# Binding a strand edge and a hydrophobic patch on a Tdi1 domain

An exposed β-strand offers backbone hydrogen bonds that water already satisfies, and beside it lie nonpolar side chains mixed with charged ones. How can a binder cover both without stranding a polar group or crowding a side chain? That is the problem posed by our target, a T6SS immunity protein Tdi1 domain-containing protein from Lysobacter capsici. All the structures and binding outcomes here come from computation, not measurement.

The target: MRMSLFKTFLERYGEPSPARKPDAAELTAAAKHLPDELIEFFRDHGVGQYENGLFRTVTPTWAKPLAEAWGEPRAADSIFLVDAFGSFIYRDGEENHLVNVWSDTRIELFPEVTDVFDAQLCDPGFLKNIMLRPAFRAASKRLGPLADDECFGFFPAIALGGDGSVESLRKVKVREHLALLAQL

The starting minibinder, 71 residues long: RRRPKFEAKYMKDDDDGDSYLKVYLADAEDPDPDFEQFAGAISSASSGDDDDAANFEAFKDDDGNYFLKLL

This is the structural model for those sequences.
């Protein structure tokens, strides 16, 4: 009986939209580093956007250039989620980590992928303070929706003394933005 | 080669259900300007358009570990 895995997440968010079904090669590659229940979730529901693009599930194959741009080799084959600010979640062995690119912080998440989805991604404090849902909503209203290769970025970057304000947000290409931030 | 400026752990307190970031600072002293900059950035970014929202409580435990309580 598989009633408990991802149930809270699916009830809260529904299916991803837009979404795509990963191909067999993507799933095979993901299975080398991600647990079986996440592979089944990707197979059953696809990968794609949630909450109008606040975050999205991705395959490690698709996301590999983001790990390279940031300079995080531990993430190269195991990124499974990217948020609207270019931050990403990856798995390293039995641990899940969020690379928060705007604060230059690596955050250890819950060790079970199902808890990341059913608890952390459903936690209002996490959505507000880590994924920046209020800033995302304000930026989306002012700047419009993000394309698949875009994110919001603070300019100047917080590492360079930026104030983290909504007015400082711009649409940027996510790969270029991560490469820039990684040099700071 | 690339190293983050901060390492942290997301935690949930079983007794009260509140969420925290435990922030790892080598040889941290009170106050630590890097921690204050980090806490300020989270507060500003997480507020969106809300000018006066205090979105976390910063504190240090008896062992000197830094925490942000996420509100």
């Amino acid at each position: 009986m598989r009633m408990s895995l991802f149930k809270t997440f699916l009830e809260r968010y529904g299916e991803p939209s837009p979404a795509r079904k990963p191909d067999a090669a993507e799933l095979t590659a993901a299975a080398k580093h991600l647990p079986d229940e996440l592979i089944e979730f990707f197979r059953d529901h696809g990968v794609g956007q949630y909450e109008n693009g606040l975050f999205r599930t991705v395959t490690p194959t698709w996301a590999k250039p983001l790990a390279e741009a940031w300079g995080e080799p531990r993430a190269a084959d195991s990124i499974f989620l990217v948020d609207a600010f270019g931050s990403f979640i990856y798995r390293d062995g039995e641990e899940n980590h969020l690379v928060n690119v705007w604060s230059d912080t690596r955050i250890e998440l819950f060790p079970e992928v199902t808890d990341v989805f059913d608890a952390q991604l459903c936690d209002p404090g996490f959505l507000k303070n880590i994924m920046l849902r209020p800033a995302f909503r304000a930026a989306s209203k002012r700047l419009g929706p993000l394309a698949d290769d875009e994110c919001f970025g603070f300019f100047p970057a917080i590492a360079l003394g930026g104030d983290g304000s909504v007015e400082s947000l711009r649409k940027v290409k996510v790969r270029e933005h991560l490469a820039l931030l990684a040099q700071l | 080669r690339r190293r983050p400026k901060f390492e942290a752990k997301y935690m949930k307190d079983d007794d009260d259900g509140d969420s925290y970031l435990k922030v790892y600072l080598a040889d941290a002293e009170d106050p630590d300007p890097d921690f204050e900059q980090f806490a300020g950035a989270i507060s500003s970014a997480s507020s969106g358009d809300d000018d006066d929202a205090a979105n976390f409580e910063a504190f240090k435990d008896d062992d000197g570990n830094y925490f942000l309580k996420l509100l």

Every mutation is in the binder, and each mutant is made from the running best and compared with it.

## The rim and the helix

We begin with Asn55Tyr. The loop asparagine hydrogen-bonds to the target's Lys128 and rests against it. The predicted call: worse. Tyrosine finds no lasting contact, so a short polar side chain probably suits this spot better than a ring.

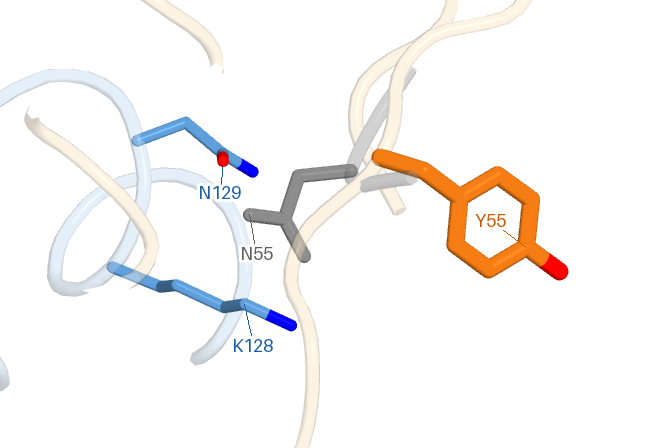
Asn55Tyr beside Lys128 and Asn129, with the old side chain gray, the new one orange and the target's residues blue. These views use one predicted model apiece and draw its polar contacts as dashes; the discussion ignores those that don't recur across predictions.

Phe38Ala/Ile42Ala trims the binder's helix, where Phe38 lies on the target's Ser103 and Thr105, and Ile42 on its Trp102. The predicted verdict is reduced binding. Ala42 still reaches the tryptophan, but Ala38 loses its hold, and the binder's Ser46 lets go of target Asn129. Less buried nonpolar surface is the likely cost, though we cannot apportion it.

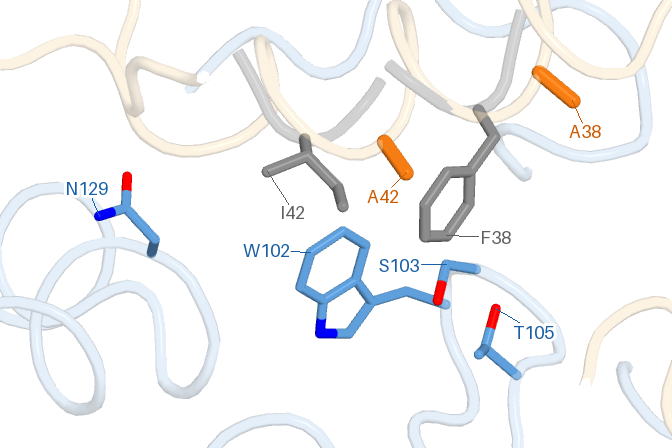
Phe38Ala/Ile42Ala with target Trp102, Ser103, Thr105 and Asn129.

Now Leu21Gln/Ala45Leu. Leu21, on the binder's second strand, touches target Ile107 and Ile130; Ala45, just past the helix, nestles against target Trp102, Leu132 and Phe154. The change sharply decreases predicted affinity. No reliable bound arrangement emerges. A polar amide among isoleucines could be responsible, as could crowding at position 45.

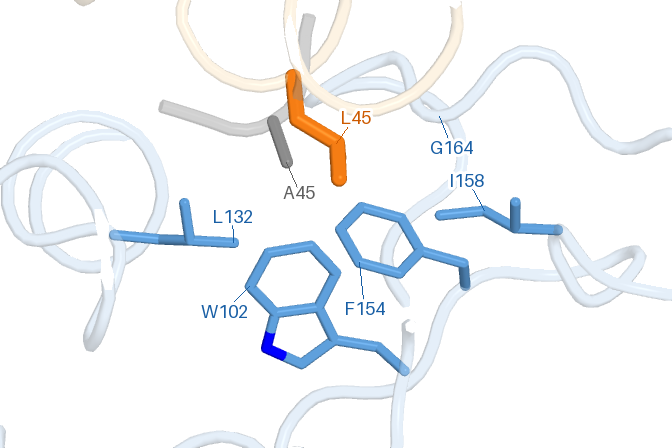
Ala45Leu with target Trp102, Leu132, Phe154 and Ile158.

## The paired strand and the loops

Glu7Gly alters the strand that pairs with the target, where the glutamate lies along target Arg106 and forms a salt bridge with it. Once it is made, the binder is expected to grip more loosely than the running best. Glycine only grazes target Thr105 and Arg106. Losing the side chain may hurt, and glycine's flexibility also tends to weaken strands.

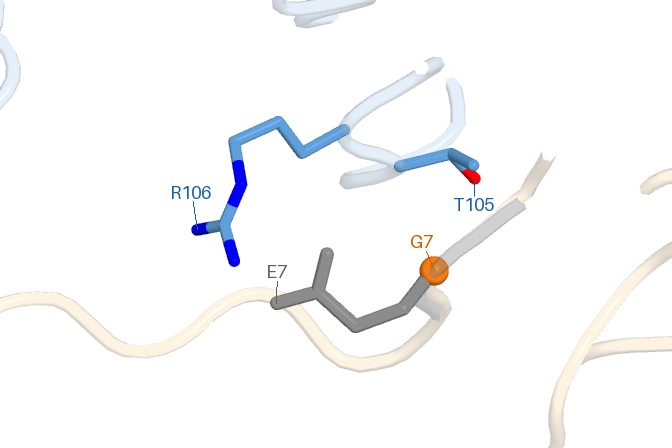
Glu7Gly opposite target Thr105 and Arg106.

Glu7Thr/Ser46Tyr replaces that glutamate again, along with the loop serine that hydrogen-bonds to target Asn129. The computed call: about the same. Thr7 leans on target Arg106, while Tyr46 meets target Pro134, Ala135 and Val166 and makes a backbone hydrogen bond with Gly164. The salt bridge may be dispensable when a strand-friendly residue replaces it, or the tyrosine may be compensating.

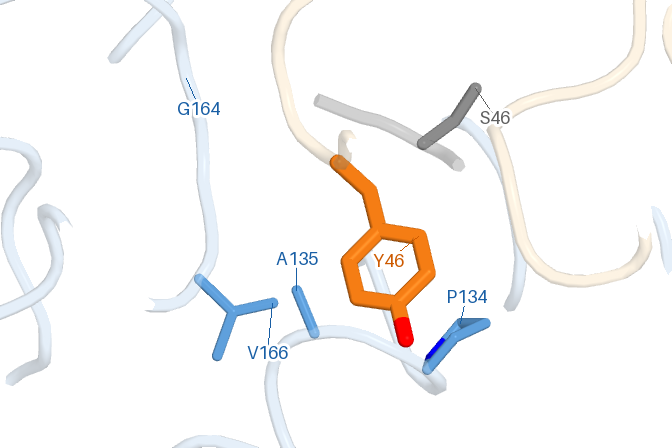
Ser46Tyr near target Pro134, Ala135, Gly164 and Val166, with the old binder laid onto the new pose.

Ser47Arg/Leu71Tyr changes two loop residues: Ser47 brushes target Pro134, and Leu71 brushes target Lys128 and Asn129. The modelled verdict is essentially unchanged binding. Arg47 stays at the fringe, and Tyr71 adds a backbone hydrogen bond to target Asn129. Both side chains probably remain too exposed to matter.

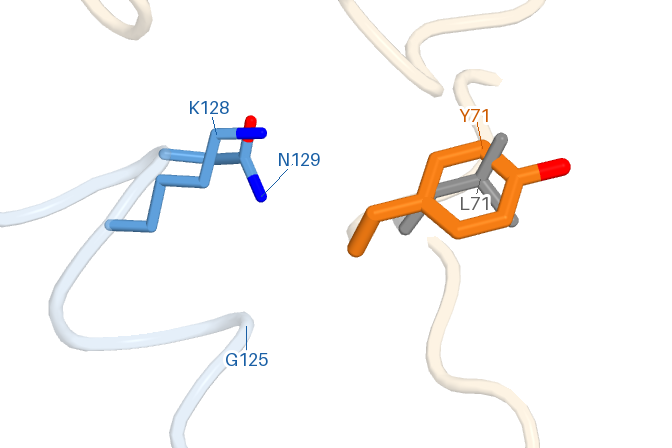
Leu71Tyr near target Gly125, Lys128 and Asn129.

Asp49Gln neutralizes a loop charge that sits near the target's Glu167, which is also negative. Within the binder, this change leaves predicted affinity about where it was. Glutamine makes no persistent contact, and water presumably screened the repulsion already. The starting design remains the running best.

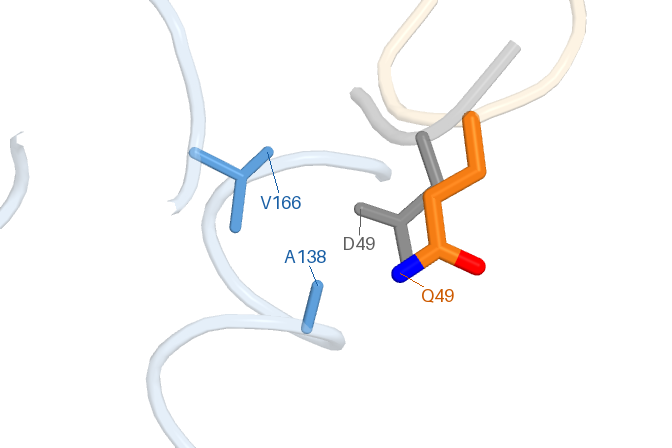
Asp49Gln with target Ala138 and Val166.

## The aromatic patch and the strand beside it

Next is Arg1Met/Ala45Pro. Arg1 has no stable partner, while Ala45 sits in the target's patch of Trp102, Leu132 and Phe154. With these mutations, the binder is expected to grip more tightly, and this mutant becomes the running best. Pro45 keeps those partners and adds target Ile158, and the binder's Ser46 gains a backbone hydrogen bond with target Gly164. A compact ring that fills the hollow and stiffens the loop is a plausible explanation. Met1 shows no steady contact here, although its contribution is not tested separately.

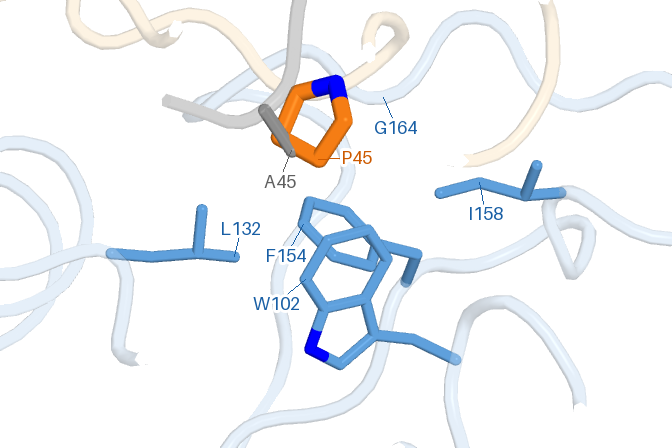
Ala45Pro among target Trp102, Leu132, Phe154, Ile158 and Gly164.

Glu7Tyr/Ile42Leu replaces the salt bridge partner of target Arg106 and reshapes the helix side chain lying on target Trp102. The predicted call: worse. Both new residues still touch those partners, but the charge pair is gone, and the binder's Phe56 and Leu70 leave target Asn129. Either mutation could be disturbing the fit.

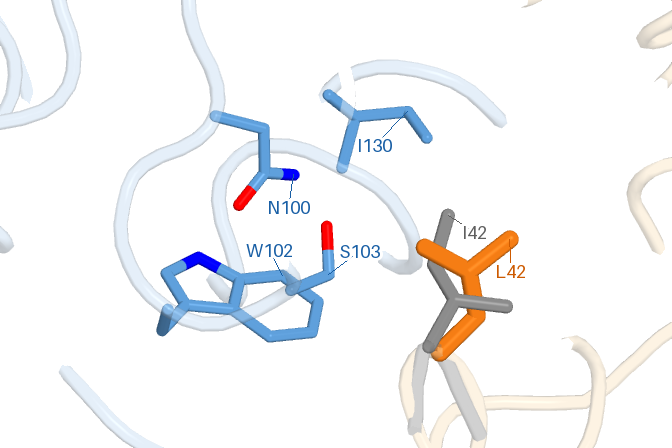
Ile42Leu near target Asn100, Trp102, Ser103 and Ile130.

In Lys5Leu/Ala53Leu, the loop lysine touches target Asp104 and bonds to it through the backbone, while Ala53 skims target Lys128 and Asn129. The computed verdict is reduced binding. Leu5 preserves those contacts, and Leu53 settles on nothing. The contacts explain little, though removing a positive charge near an aspartate may contribute.

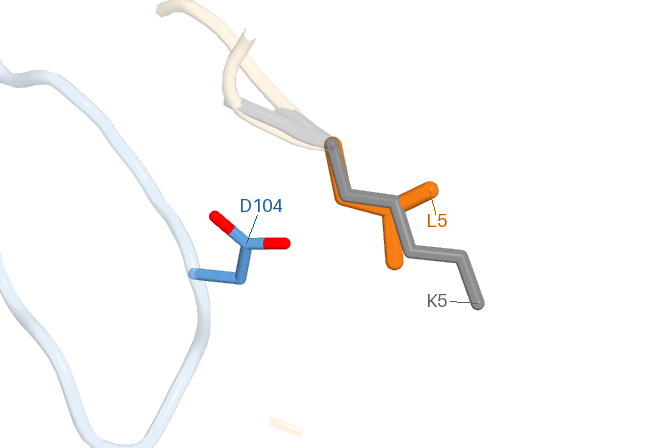
Lys5Leu beside target Asp104.

Glu7Tyr/Ser44Phe again swaps out the partner of target Arg106, this time with a helix serine that rests on target Ile158. The change decreases modelled affinity. Tyr7 lies on the arginine, Phe44 hardly reaches target Trp102, and the binder's Phe38 and Ile42 lose their contacts with target Thr105 and Trp102. The ring may displace the helix, but both mutants carrying Tyr7 fall short, so it too is suspect.

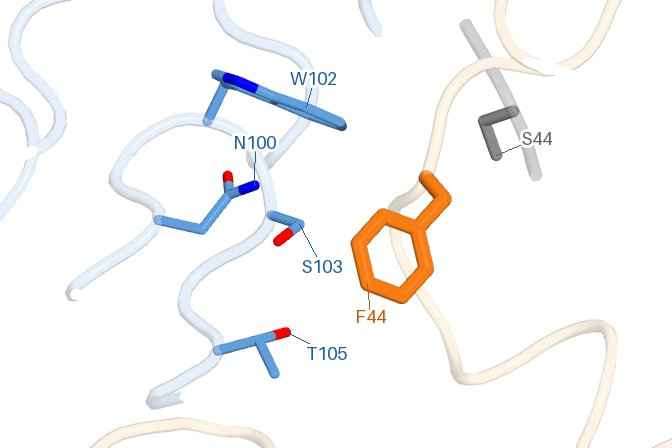
Ser44Phe near target Trp102, Ser103 and Thr105, with the old binder laid onto the new pose.

## The strand's far end and the helix face

Consider Tyr10Phe/Ala54Pro. Tyr10 pairs its backbone with target Glu108, sits against target Phe110, Gln120 and Phe126, and hydrogen-bonds to Asp123. Ala54, in a loop, grazes target Asn129 and Leu132. Once both mutations are made, the binder is predicted to hold on more tightly, so we carry them forward. Phe10 keeps the backbone pairing and the packing, while the binder's Lys12 now touches target Phe110 and forms a salt bridge with Asp123. Removing the hydroxyl may free that aspartate for the lysine. Pro54 remains peripheral, but could help by stiffening its loop.

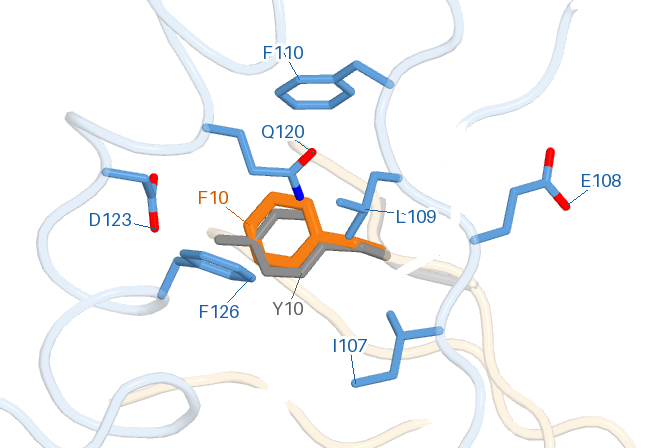
Tyr10Phe with target Glu108, Phe110, Gln120, Asp123 and Phe126.

Ala41Ile enlarges a helix residue that, in the running best, only just reaches target Trp102 and Ile158. The predicted call: better, and this becomes the running best. Ile41 settles against target Ser103, although the binder's Ser44 leaves target Ile158. This mutation comes alone, so it earns the credit; the branched side chain probably fills space that alanine leaves open.

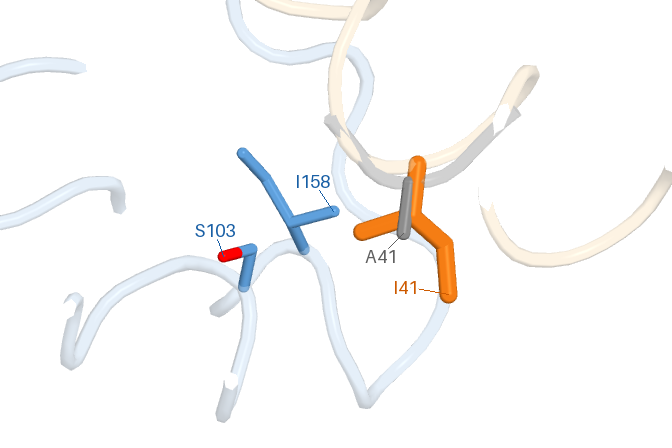
Ala41Ile with target Ser103 and Ile158.

Ala8Ser/Leu21Ala involves two strands. Ala8 makes backbone hydrogen bonds with target Arg106 and Glu108, and Leu21 covers target Ile107. The predicted verdict is greatly reduced binding. The complex has no trustworthy structure from which to read contacts. Both mutants that replace Leu21 fare this way, suggesting that its nonpolar bulk matters, but each carries a second mutation, and a hydroxyl at position 8 might also be costly to bury.

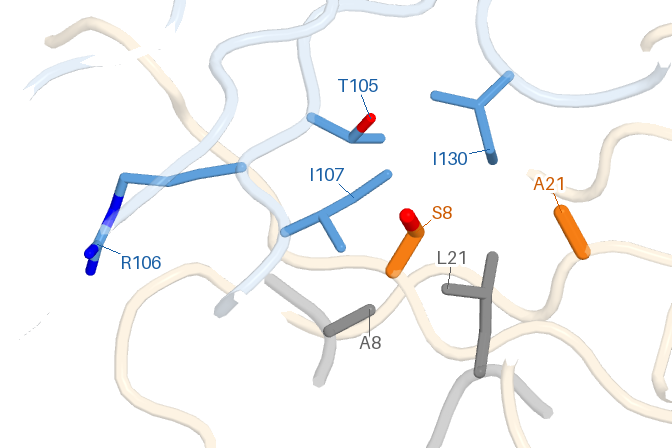
Ala8Ser/Leu21Ala with target Thr105, Arg106, Ile107 and Ile130.

## Around Asn129 and the nonpolar contacts

Phe56Pro replaces a ring on the binder's third strand that lies against target Asn129. The change has no clear effect on computed affinity. Proline touches the same asparagine, while nearby loop contacts are traded. This contact apparently needs no aromatic ring.

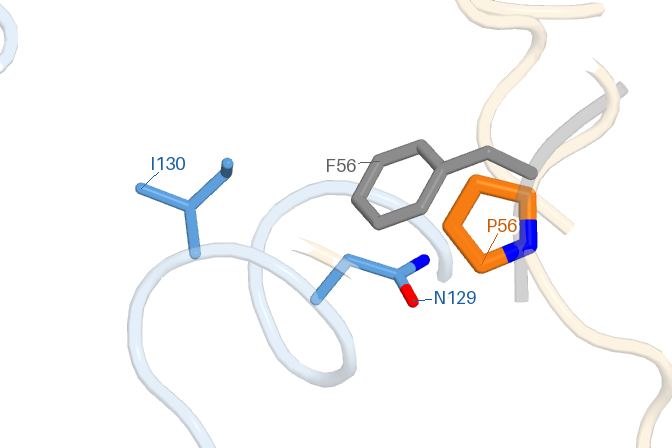
Phe56Pro beside target Asn129 and Ile130.

Phe38Leu shrinks the helix residue resting on target Thr105. With it, the binder is expected to grip about as tightly as the running best. Leucine only brushes the threonine, while the binder's Ile41 picks up target Ile158. A medium-sized nonpolar side chain seems sufficient in this setting.

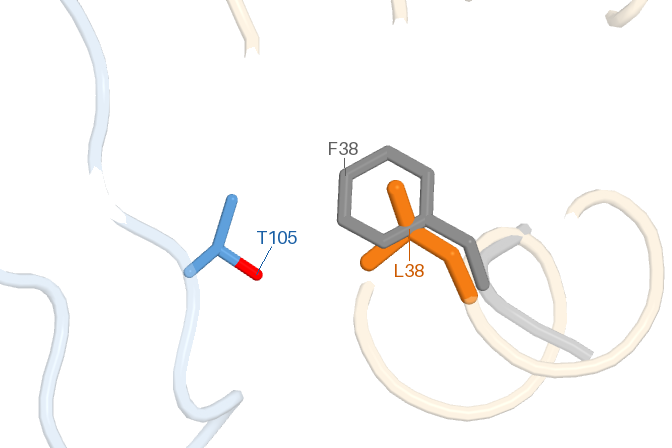
Phe38Leu opposite target Thr105.

Now Phe10Pro/Pro45Phe. Phe10 pairs with target Glu108 and packs against Phe110, Gln120, Asp123 and Phe126; Pro45 occupies the patch around target Trp102. The predicted call: far worse. Pro10, lacking an amide hydrogen, loses the backbone pairing and touches only Glu108, and the binder's Lys12 and Ser19 both release target Asp123. That damage could be enough. Phe45 keeps the patch contacts and adds target Gly164, so we cannot say whether it is too large.

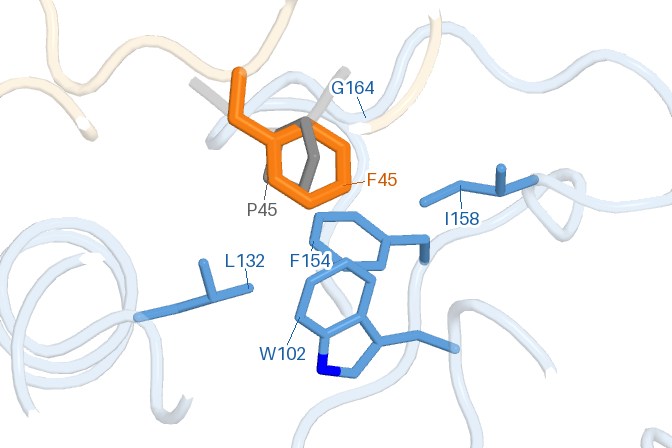
Pro45Phe among target Trp102, Leu132, Phe154, Ile158 and Gly164.

In Phe56Ile/Leu71Phe, the original Phe56 touches target Asn129, and Leu71 skims that residue and Lys128. The modelled verdict is little change in binding. Ile56 keeps the contact, and Phe71 adds a backbone hydrogen bond to the same asparagine. Both positions appear tolerant, and the running best stands.

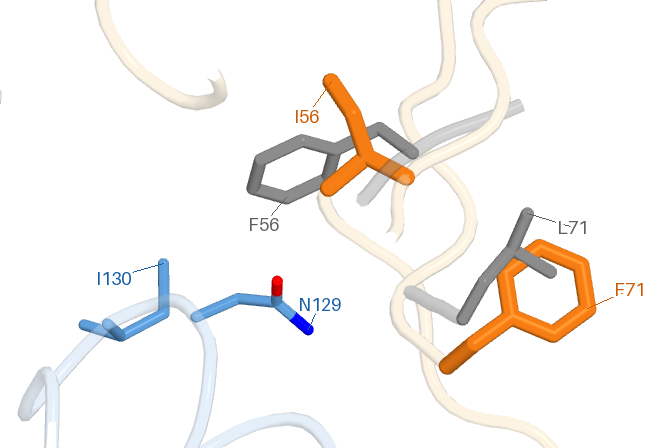
Phe56Ile/Leu71Phe with target Asn129 and Ile130.

## What the target wants

The best design overall is Arg1Met/Tyr10Phe/Ala41Ile/Ala45Pro/Ala54Pro. It is predicted to bind far better than the start, with a confidently modelled interface in which Met1 now touches target Pro73.

Its sequence: MRRPKFEAKFMKDDDDGDSYLKVYLADAEDPDPDFEQFAGIISSPSSGDDDDAPNFEAFKDDDGNYFLKLL

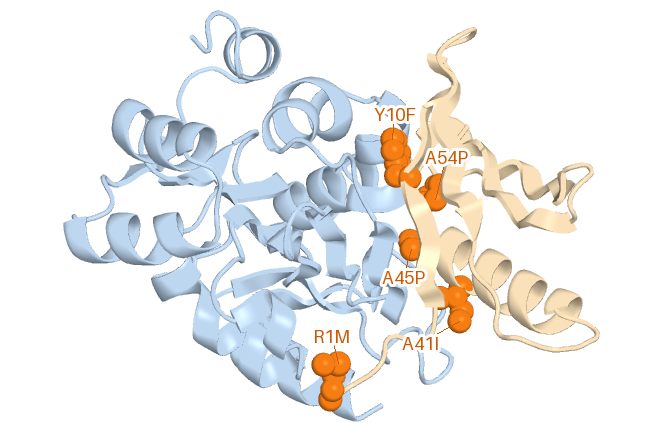
The final complex, target pale blue and binder pale orange, with side chains that differ from the start as orange spheres.

The predictions favor an unbroken backbone pairing of binder residues 5 to 10 with the target's Asp104, Arg106 and Glu108. Around it, they favor keeping Arg2 by target Asp104, glutamate or perhaps threonine at 7, and Leu21 over target Ile107. Phe10 belongs against the target's Phe110 and Phe126, with the binder's Lys12 and Ser19 engaging target Asp123.

On the helix side, they favor phenylalanine or leucine at 38, isoleucines at 41 and 42, and a compact proline at 45 against the target's Trp102, Leu132, Phe154 and Ile158. Asn55 is worth keeping, whereas binder positions 47, 49, 56 and 71 show some latitude.

They argue against glycine at 7 and tyrosine at 55. With less certainty, because the mutations come in pairs, they also disfavor tyrosine at 7, proline at 10, a small or polar residue at 21, stripping the helix to alanines, and bulky side chains at 44 or 45.